The target is an Sm domain-containing protein from Nematocida: MYPLDFIRGLLGTKICIRLRDSTEYTGTLRMFDEHINLVVSDIVDFPKEVLFLRSENVLTISEG

Our starting nanobody is: QVQLVESGGGLVQAGGSLRLSCAASGFTFSDYIMAWFRRAPGKEREFVAAISWKEGIGFYTDSVKGRFTISRDHAKNTVSLQMNSLRPEDTAVYYCAATRGSGSAGREEYYDYWGQGTRVTVSA

Computed backbone of the complex, before any changes:
Amino acid sequence: MYPLDFIRGLLGTKICIRLRDSTEYTGTLRMFDEHINLVVSDIVDFPKEVLFLRSENVLTISEG
Amino acid sequence: QVQLVESGGGLVQAGGSLRLSCAASGFTFSDYIMAWFRRAPGKEREFVAAISWKEGIGFYTDSVKGRFTISRDHAKNTVSLQMNSLRPEDTAVYYCAATRGSGSAGREEYYDYWGQGTRVTVSA
Repeated sequence: MYPLDFIRGLLGTKICIRLRDSTEYTGTLRMFDEHINLVVSDIVDFPKEVLFLRSENVLTISEG
Repeated sequence: QVQLVESGGGLVQAGGSLRLSCAASGFTFSDYIMAWFRRAPGKEREFVAAISWKEGIGFYTDSVKGRFTISRDHAKNTVSLQMNSLRPEDTAVYYCAATRGSGSAGREEYYDYWGQGTRVTVSA
């Protein structure tokens, strides 16, 4: 489907993620699943961070 | 309360394999992140691998990718770490850890529950 195809095209690229609490992260998309749970690394300003983001907390995903 | 008990550590020659197991009890929710950390002699505890209990999504530190596999078994309430192609630098005490919800998979501060550790020694 288009949403998963869009996310698949972002693998290995820098993305911007906005969470439901208005927090924004920019980092490299390492993994995702069919429910849009994400693993993101190399976070801008926090380069050693690795985030596991559950789909219910992710509001938007875009190219960084 | 979540309780974690590791097993499977031991002495192995370089190039060998070990399988670590972490028995979990007290789970009443399926949204946990489970992880393995390790502490080598004289070093701080470092992230090895994590897996989401519900989704089964795994992530590995770069130095173990392709050699280690994290897995979970819902029926046995266990998380395992299959360690292949072991190297002397993999020598460490390995700890199982757990936290609920979303968060940093690689930061030990994010984990609320910890096992006592199991020692792995890899000889040349």

Every structure and binding outcome here is a computed prediction, with no measurement behind it.

## Step 1: Two arginines

We begin with G58→R/A105→R, in the binder's CDR2 and CDR3 loops, numbering each chain sequentially. The starting design has no reliable pose, so we cannot say what either residue touches. Under this variant, interaction with the target is predicted to be disfavoured. Its pose is also uncertain, leaving no contacts to explain why. The starting design remains the parent sequence, the best so far, on which we build.

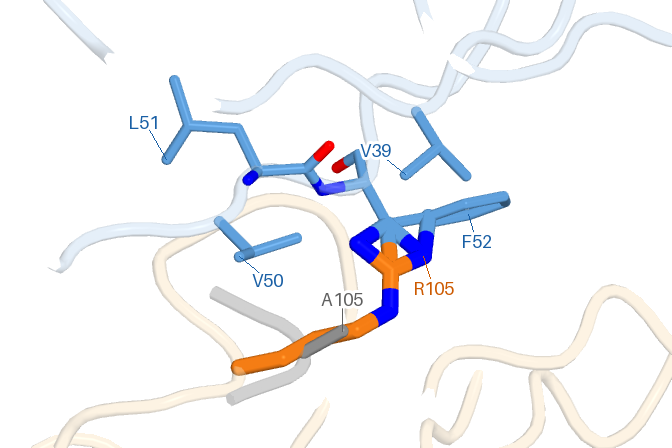
A105→R near target V39, V50, L51 and F52, with the old side chain gray, the new one orange and target residues blue. Only one of the repeated predictions is pictured each time, with dashes for its possible hydrogen bonds; the discussion ignores those that don't recur across predictions.

## Step 2: Positions 55 and 103

Next we shorten an acid in CDR2 and give a CDR3 glycine a branched side chain, again with no known contacts. E55→D/G103→T yields a binder expected to grip less firmly than the parent sequence. No dependable pose emerges, and we cannot separate the two effects.

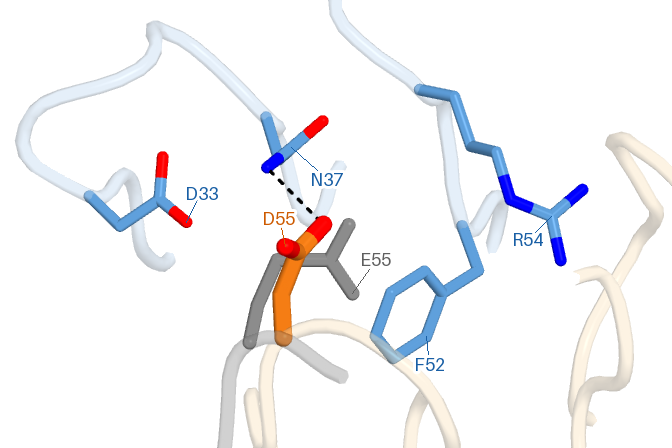
E55→D with target D33, N37, F52 and R54.

## Step 3: A proline in CDR3

G106→P replaces a flexible glycine whose partners are unknown. If we introduce it, predicted binding weakens. Proline may restrict the loop unhelpfully, but without a trustworthy pose that is a guess.

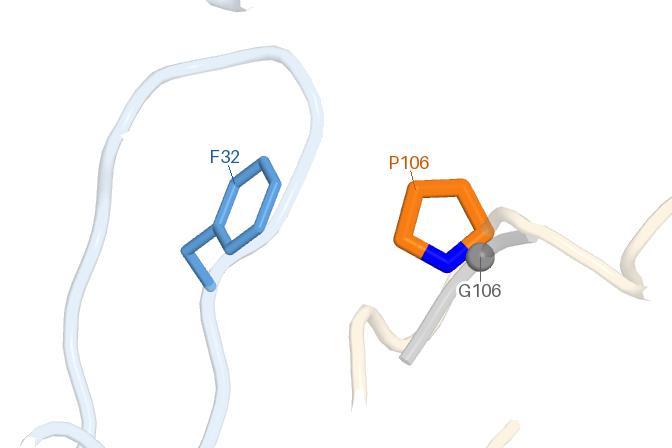
G106→P near target F32, with the old binder laid onto the new pose.

## Step 4: Positions 33 and 105

I33→V/A105→R trims a CDR1 side chain and revisits the CDR3 arginine, still with no contacts to guide us. The short version: likely worse binding, by prediction. The placement remains uncertain, and so does the cause.

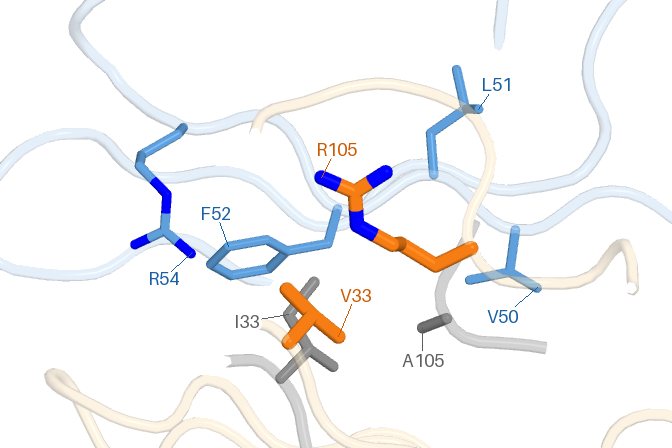
I33→V/A105→R with target V50, L51, F52 and R54.

## Step 5: Moving a positive charge

K54→S/S104→R removes a charge from CDR2 and adds one to CDR3. Neither old residue can be reliably placed against the target. After these mutations, the binder is predicted to hold on far more tightly than the parent sequence.

Now we have an interface to read. Binder R104 lies against F46 and E49 in a target loop and forms a salt bridge with E49, while binder S54 just grazes target M31. Arginine plausibly suits this pairing of an aromatic ring and an acid, though losing the lysine may also help. We carry both mutations forward.

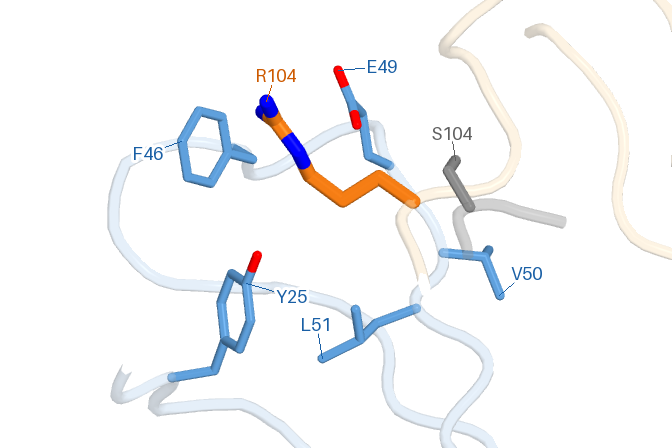
S104→R with target Y25, F46, E49, V50 and L51.

## Step 6: Smaller residues in CDR3

Consider S102→G/R107→S. Binder S102 rests against target L53 and N57, hydrogen bonding to N57 and the backbone of R54. Binder R107 only brushes target E49. Under this variant, the modelled interaction is strongly disfavoured, and the pose becomes uncertain. Losing the serine hydroxyl is a reasonable suspect, but neither mutation is tested alone.

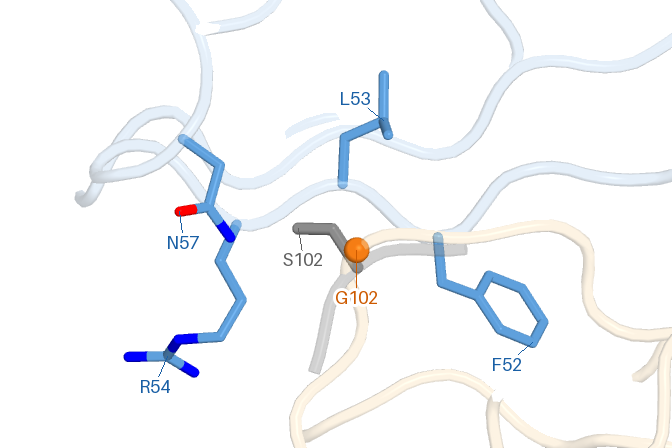
S102→G with target F52, L53, R54 and N57.

## Step 7: An acid and an aromatic

In G101→D/R104→W, the old glycine lightly touches target F52 and R54, and the old arginine engages target F46 and E49. The pair yields a binder predicted to grip less firmly than the parent sequence. We have no reliable new contacts. Tryptophan cannot make the salt bridge, and aspartate may fit poorly in place of glycine, so either could contribute.

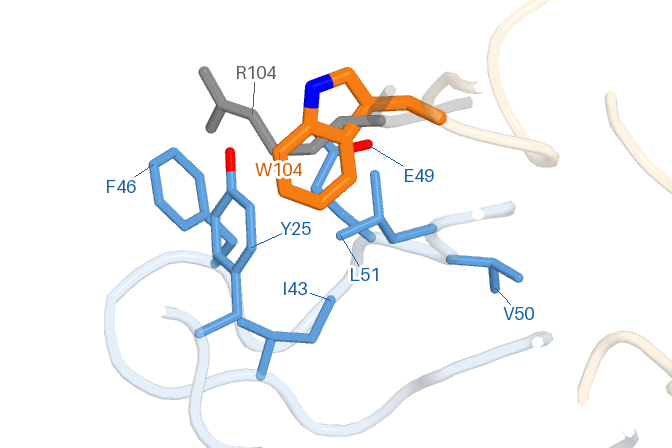
R104→W with target Y25, I43, F46 and E49.

## Step 8: Two tryptophans

Now take A50→W/G103→W. Both old residues meet target F52: A50 in CDR2 through packing, and G103 through a hydrogen bond between backbones. If these tryptophans go in, binding is expected to weaken sharply. No convincing pose remains, perhaps because one or both rings crowd a spot where the chains approach closely.

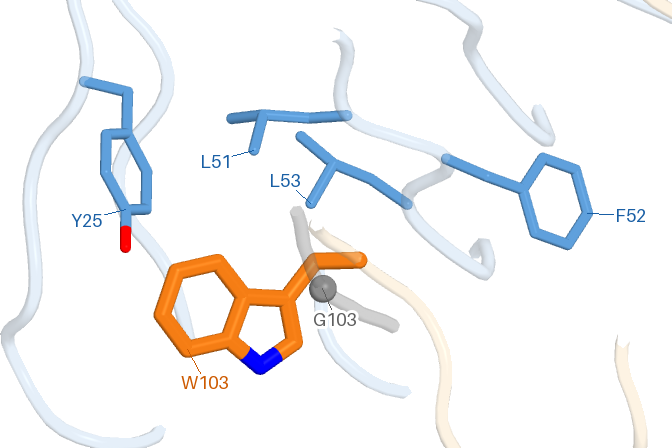
G103→W with target Y25, L51, F52 and L53.

## Step 9: Leucine at 59

F59→L changes a CDR2 ring that spans V39, V50 and F52 on the target's strands. Afterwards, the binder is predicted to hold on more loosely than the parent sequence. Leucine reaches only target V50, and new packing between binder R100 and target R54 evidently does not compensate. This hydrophobic patch seems to need the ring's breadth.

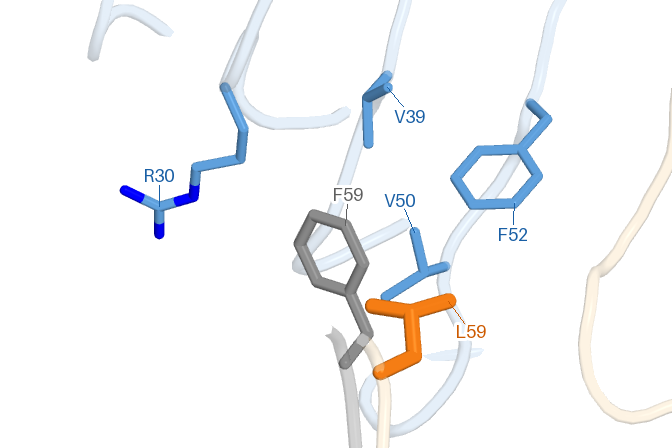
F59→L with target R30, V39, V50 and F52.

## Step 10: Positions 52 and 100

With S52→D/R100→K, we change a CDR2 serine that touches target M31 and a CDR3 arginine close to the like charge of target R54. The short version of the prediction: likely no change.

Binder D52 meets target M31 and F52, and binder K100 makes a backbone hydrogen bond with target R54. The cost of placing an acid beside hydrophobic residues may offset any gain. We keep the parent sequence.

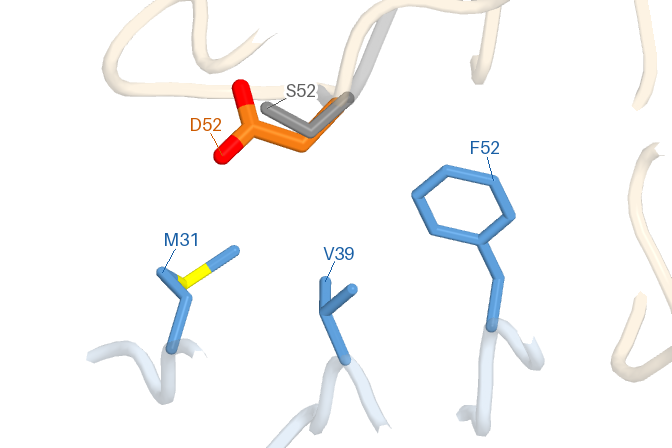
S52→D with target M31, V39 and F52.

## Step 11: Serine at 103

G103→S alters just the glycine whose backbone pairs with that of target F52. Under this variant, interaction is computed to be heavily disfavoured, with no dependable pose. Since even serine is costly, I infer that this position needs glycine's small size or unusual backbone angles. That also fits the earlier variants carrying threonine and tryptophan here.

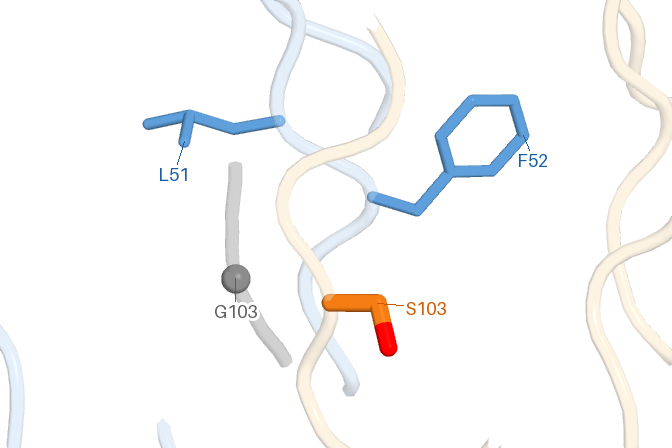
G103→S with target L51 and F52.

## Step 12: Serine at 101

G101→S makes the same swap at a glycine that only skims target F52 and R54. It yields a binder whose predicted grip is far weaker than that of the parent sequence. The pose is unresolved, and such faint original contacts do not explain the loss. Glycine may be shaping the loop, which would also fit the aspartate variant in step 7.

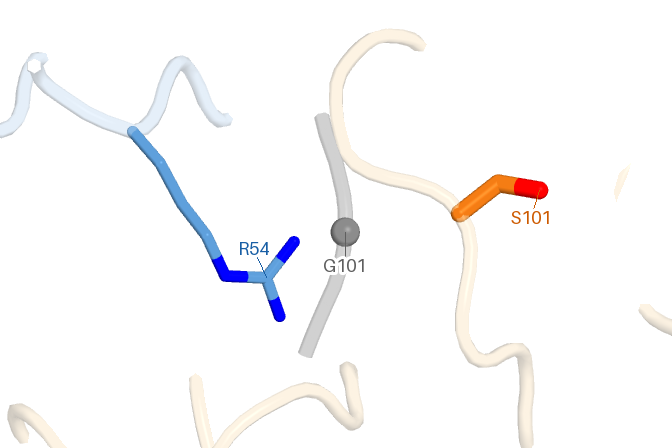
G101→S beside target R54.

## Step 13: Replacing two serines

Next comes S54→G/S102→T. Binder S54 grazes target M31, while binder S102 sits against target L53 and N57 and hydrogen bonds to N57 and the R54 backbone. If we introduce both mutations, predicted binding improves.

Binder T102 keeps the serine's contacts, and G54 has no steady partner. Next door, binder W53 gains packing against target D33, L38 and V39, although binder D31 loses a backbone hydrogen bond with target R54. Glycine may let the tryptophan settle, or threonine may steady CDR3. Both join the parent sequence.

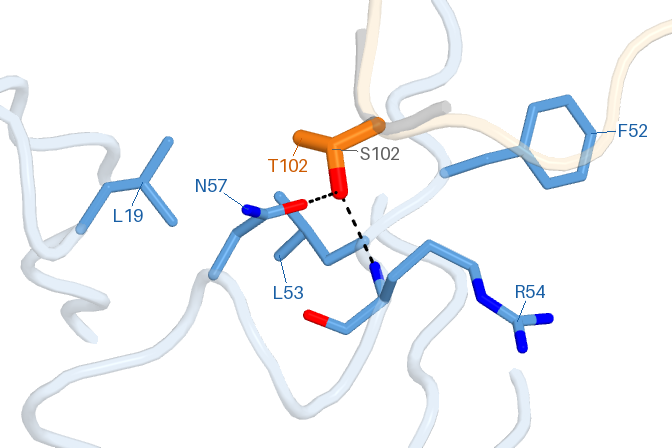
S102→T with target L19, F52, L53, R54 and N57.

## Step 14: Two asparagines

In W53→N/T102→N, the tryptophan covers target M31, D33, N37, L38, V39 and F52, and hydrogen bonds to D33. The threonine engages target L53, R54 and N57. After these mutations, we expect a much looser hold than the parent sequence has. The variant cannot be placed with confidence. Losing the broad ring probably hurts, though asparagine at 102 may share responsibility.

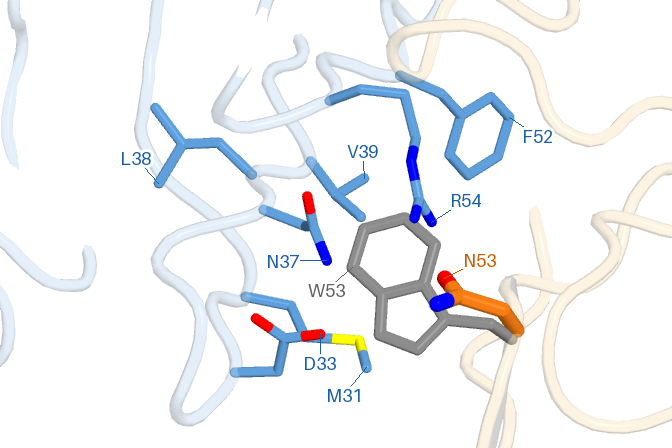
W53→N with target M31, D33, N37, L38, V39 and F52, the variant laid onto the earlier design's pose.

## Step 15: Shifting an arginine

R104→S/A105→R moves the arginine one place along. Binder R104 contacts target F46 and E49, while binder A105 nestles against target V50 and F52, pairing backbones with V50. In short: likely much worse binding, as modelled.

No reliable pose survives. The salt bridge may be missed, or arginine may overfill the alanine's space. Every variant containing A105→R has fared worse, but none isolates it.

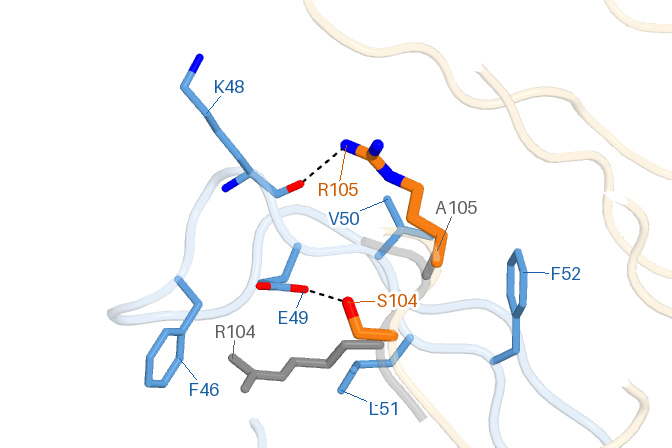
R104→S/A105→R with target F46, K48, E49, V50 and F52.

## Step 16: Arginine at 106

G106→R replaces a glycine that has no steady contact with the target. Under this variant, interaction is predicted to be strongly favoured.

Binder R106 lies along target K48 and E49 and makes a backbone hydrogen bond with E49, and binder A105 gains one with E49 too. The benefit seems to come from packing and backbone bonding, since no new salt bridge appears. Proline, tried on the starting design, may have been too short and rigid for this role. R106 enters the parent sequence.

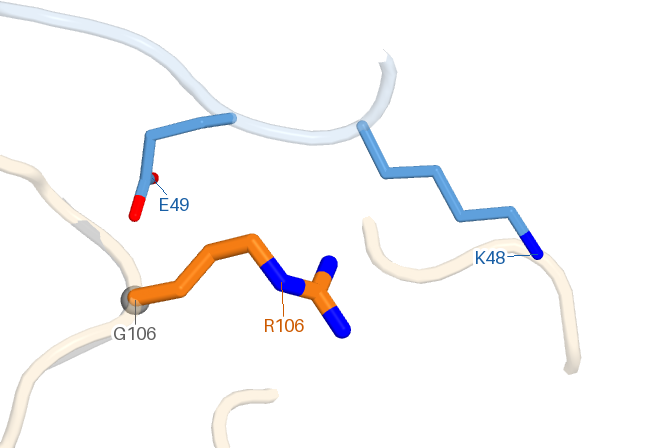
G106→R with target K48 and E49.

## Step 17: Positions 53 and 57

W53→I/I57→E changes the tryptophan spread across the patch around target D33 and V39, along with a CDR2 isoleucine resting on target M31. This yields a binder computed to grip far less firmly than the parent sequence. Binder I53 scarcely reaches target M31, D33 and N37. Binder E57 forms a salt bridge with target R30, apparently too little to replace the lost packing.

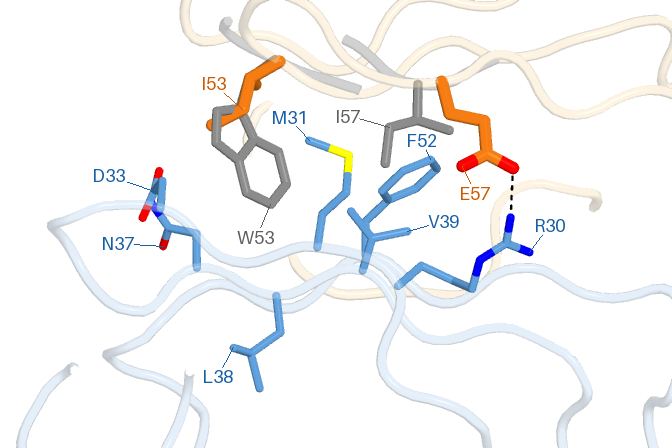
W53→I/I57→E with target R30, M31, D33, N37 and V39.

## Step 18: Isoleucine at 53

W53→I now comes alone, replacing that same broad contact and its hydrogen bond to target D33. If it is introduced, predicted binding weakens greatly. Isoleucine packs only against target N37. So hydrophobicity alone appears insufficient, and the site probably needs the indole's wide face and hydrogen bond donor together.

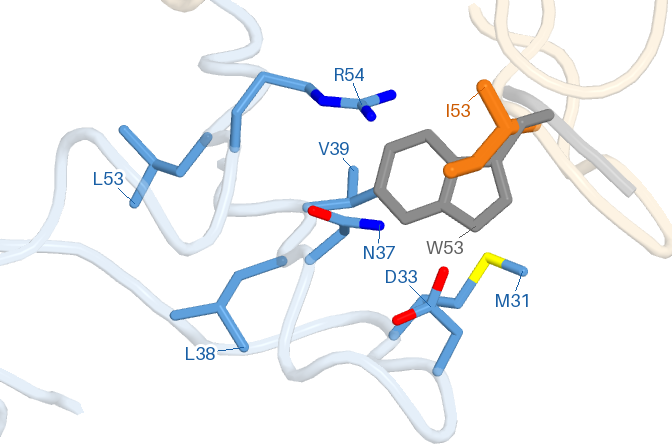
W53→I with target M31, D33, N37, L38 and V39.

## What this target wants

The best design is the one from step 16, predicted to bind far better than the start. It carries K54→G/S102→T/S104→R/G106→R.

Its sequence is: QVQLVESGGGLVQAGGSLRLSCAASGFTFSDYIMAWFRRAPGKEREFVAAISWGEGIGFYTDSVKGRFTISRDHAKNTVSLQMNSLRPEDTAVYYCAATRGTGRARREEYYDYWGQGTRVTVSA

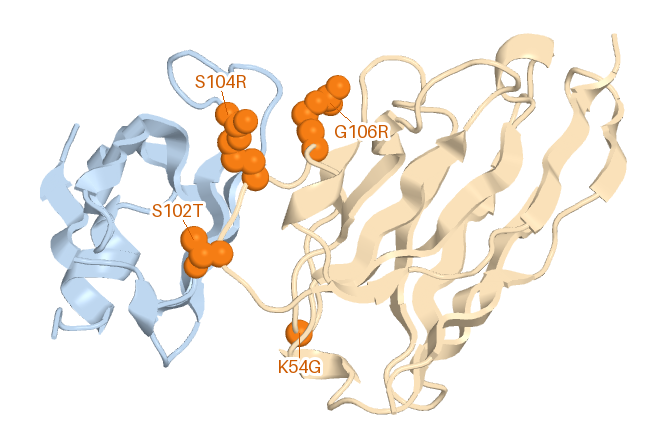
The final complex, with the target pale blue, the binder pale orange and side chains that differ from the start as orange spheres.

The predictions favour broad aromatic side chains in CDR2: W53 over the patch around target M31, D33 and L38, and F59 across target V39, V50 and F52. Target F52 is a hub, also met by binder I33, A50, S52, A105 and Y110.

In CDR3, they favour a loop that runs closely along the target's strand, with binder G103 and A105 pairing backbones with target F52 and V50. That suggests glycine at 101 and 103, a small hydroxyl side chain at 102 for target N57 and the R54 backbone, and probably alanine at 105.

At the target loop bearing F46, K48 and E49, they favour long arginines at binder positions 104 and 106. In the final model these contribute packing and, for R106, a backbone hydrogen bond, while the salt bridge there joins binder framework residue D62 to target K48.

Finally, the predictions argue against shrinking either CDR2 aromatic, adding side chains at 101 or 103, and probably placing bulk where the binder passes closest to target F52.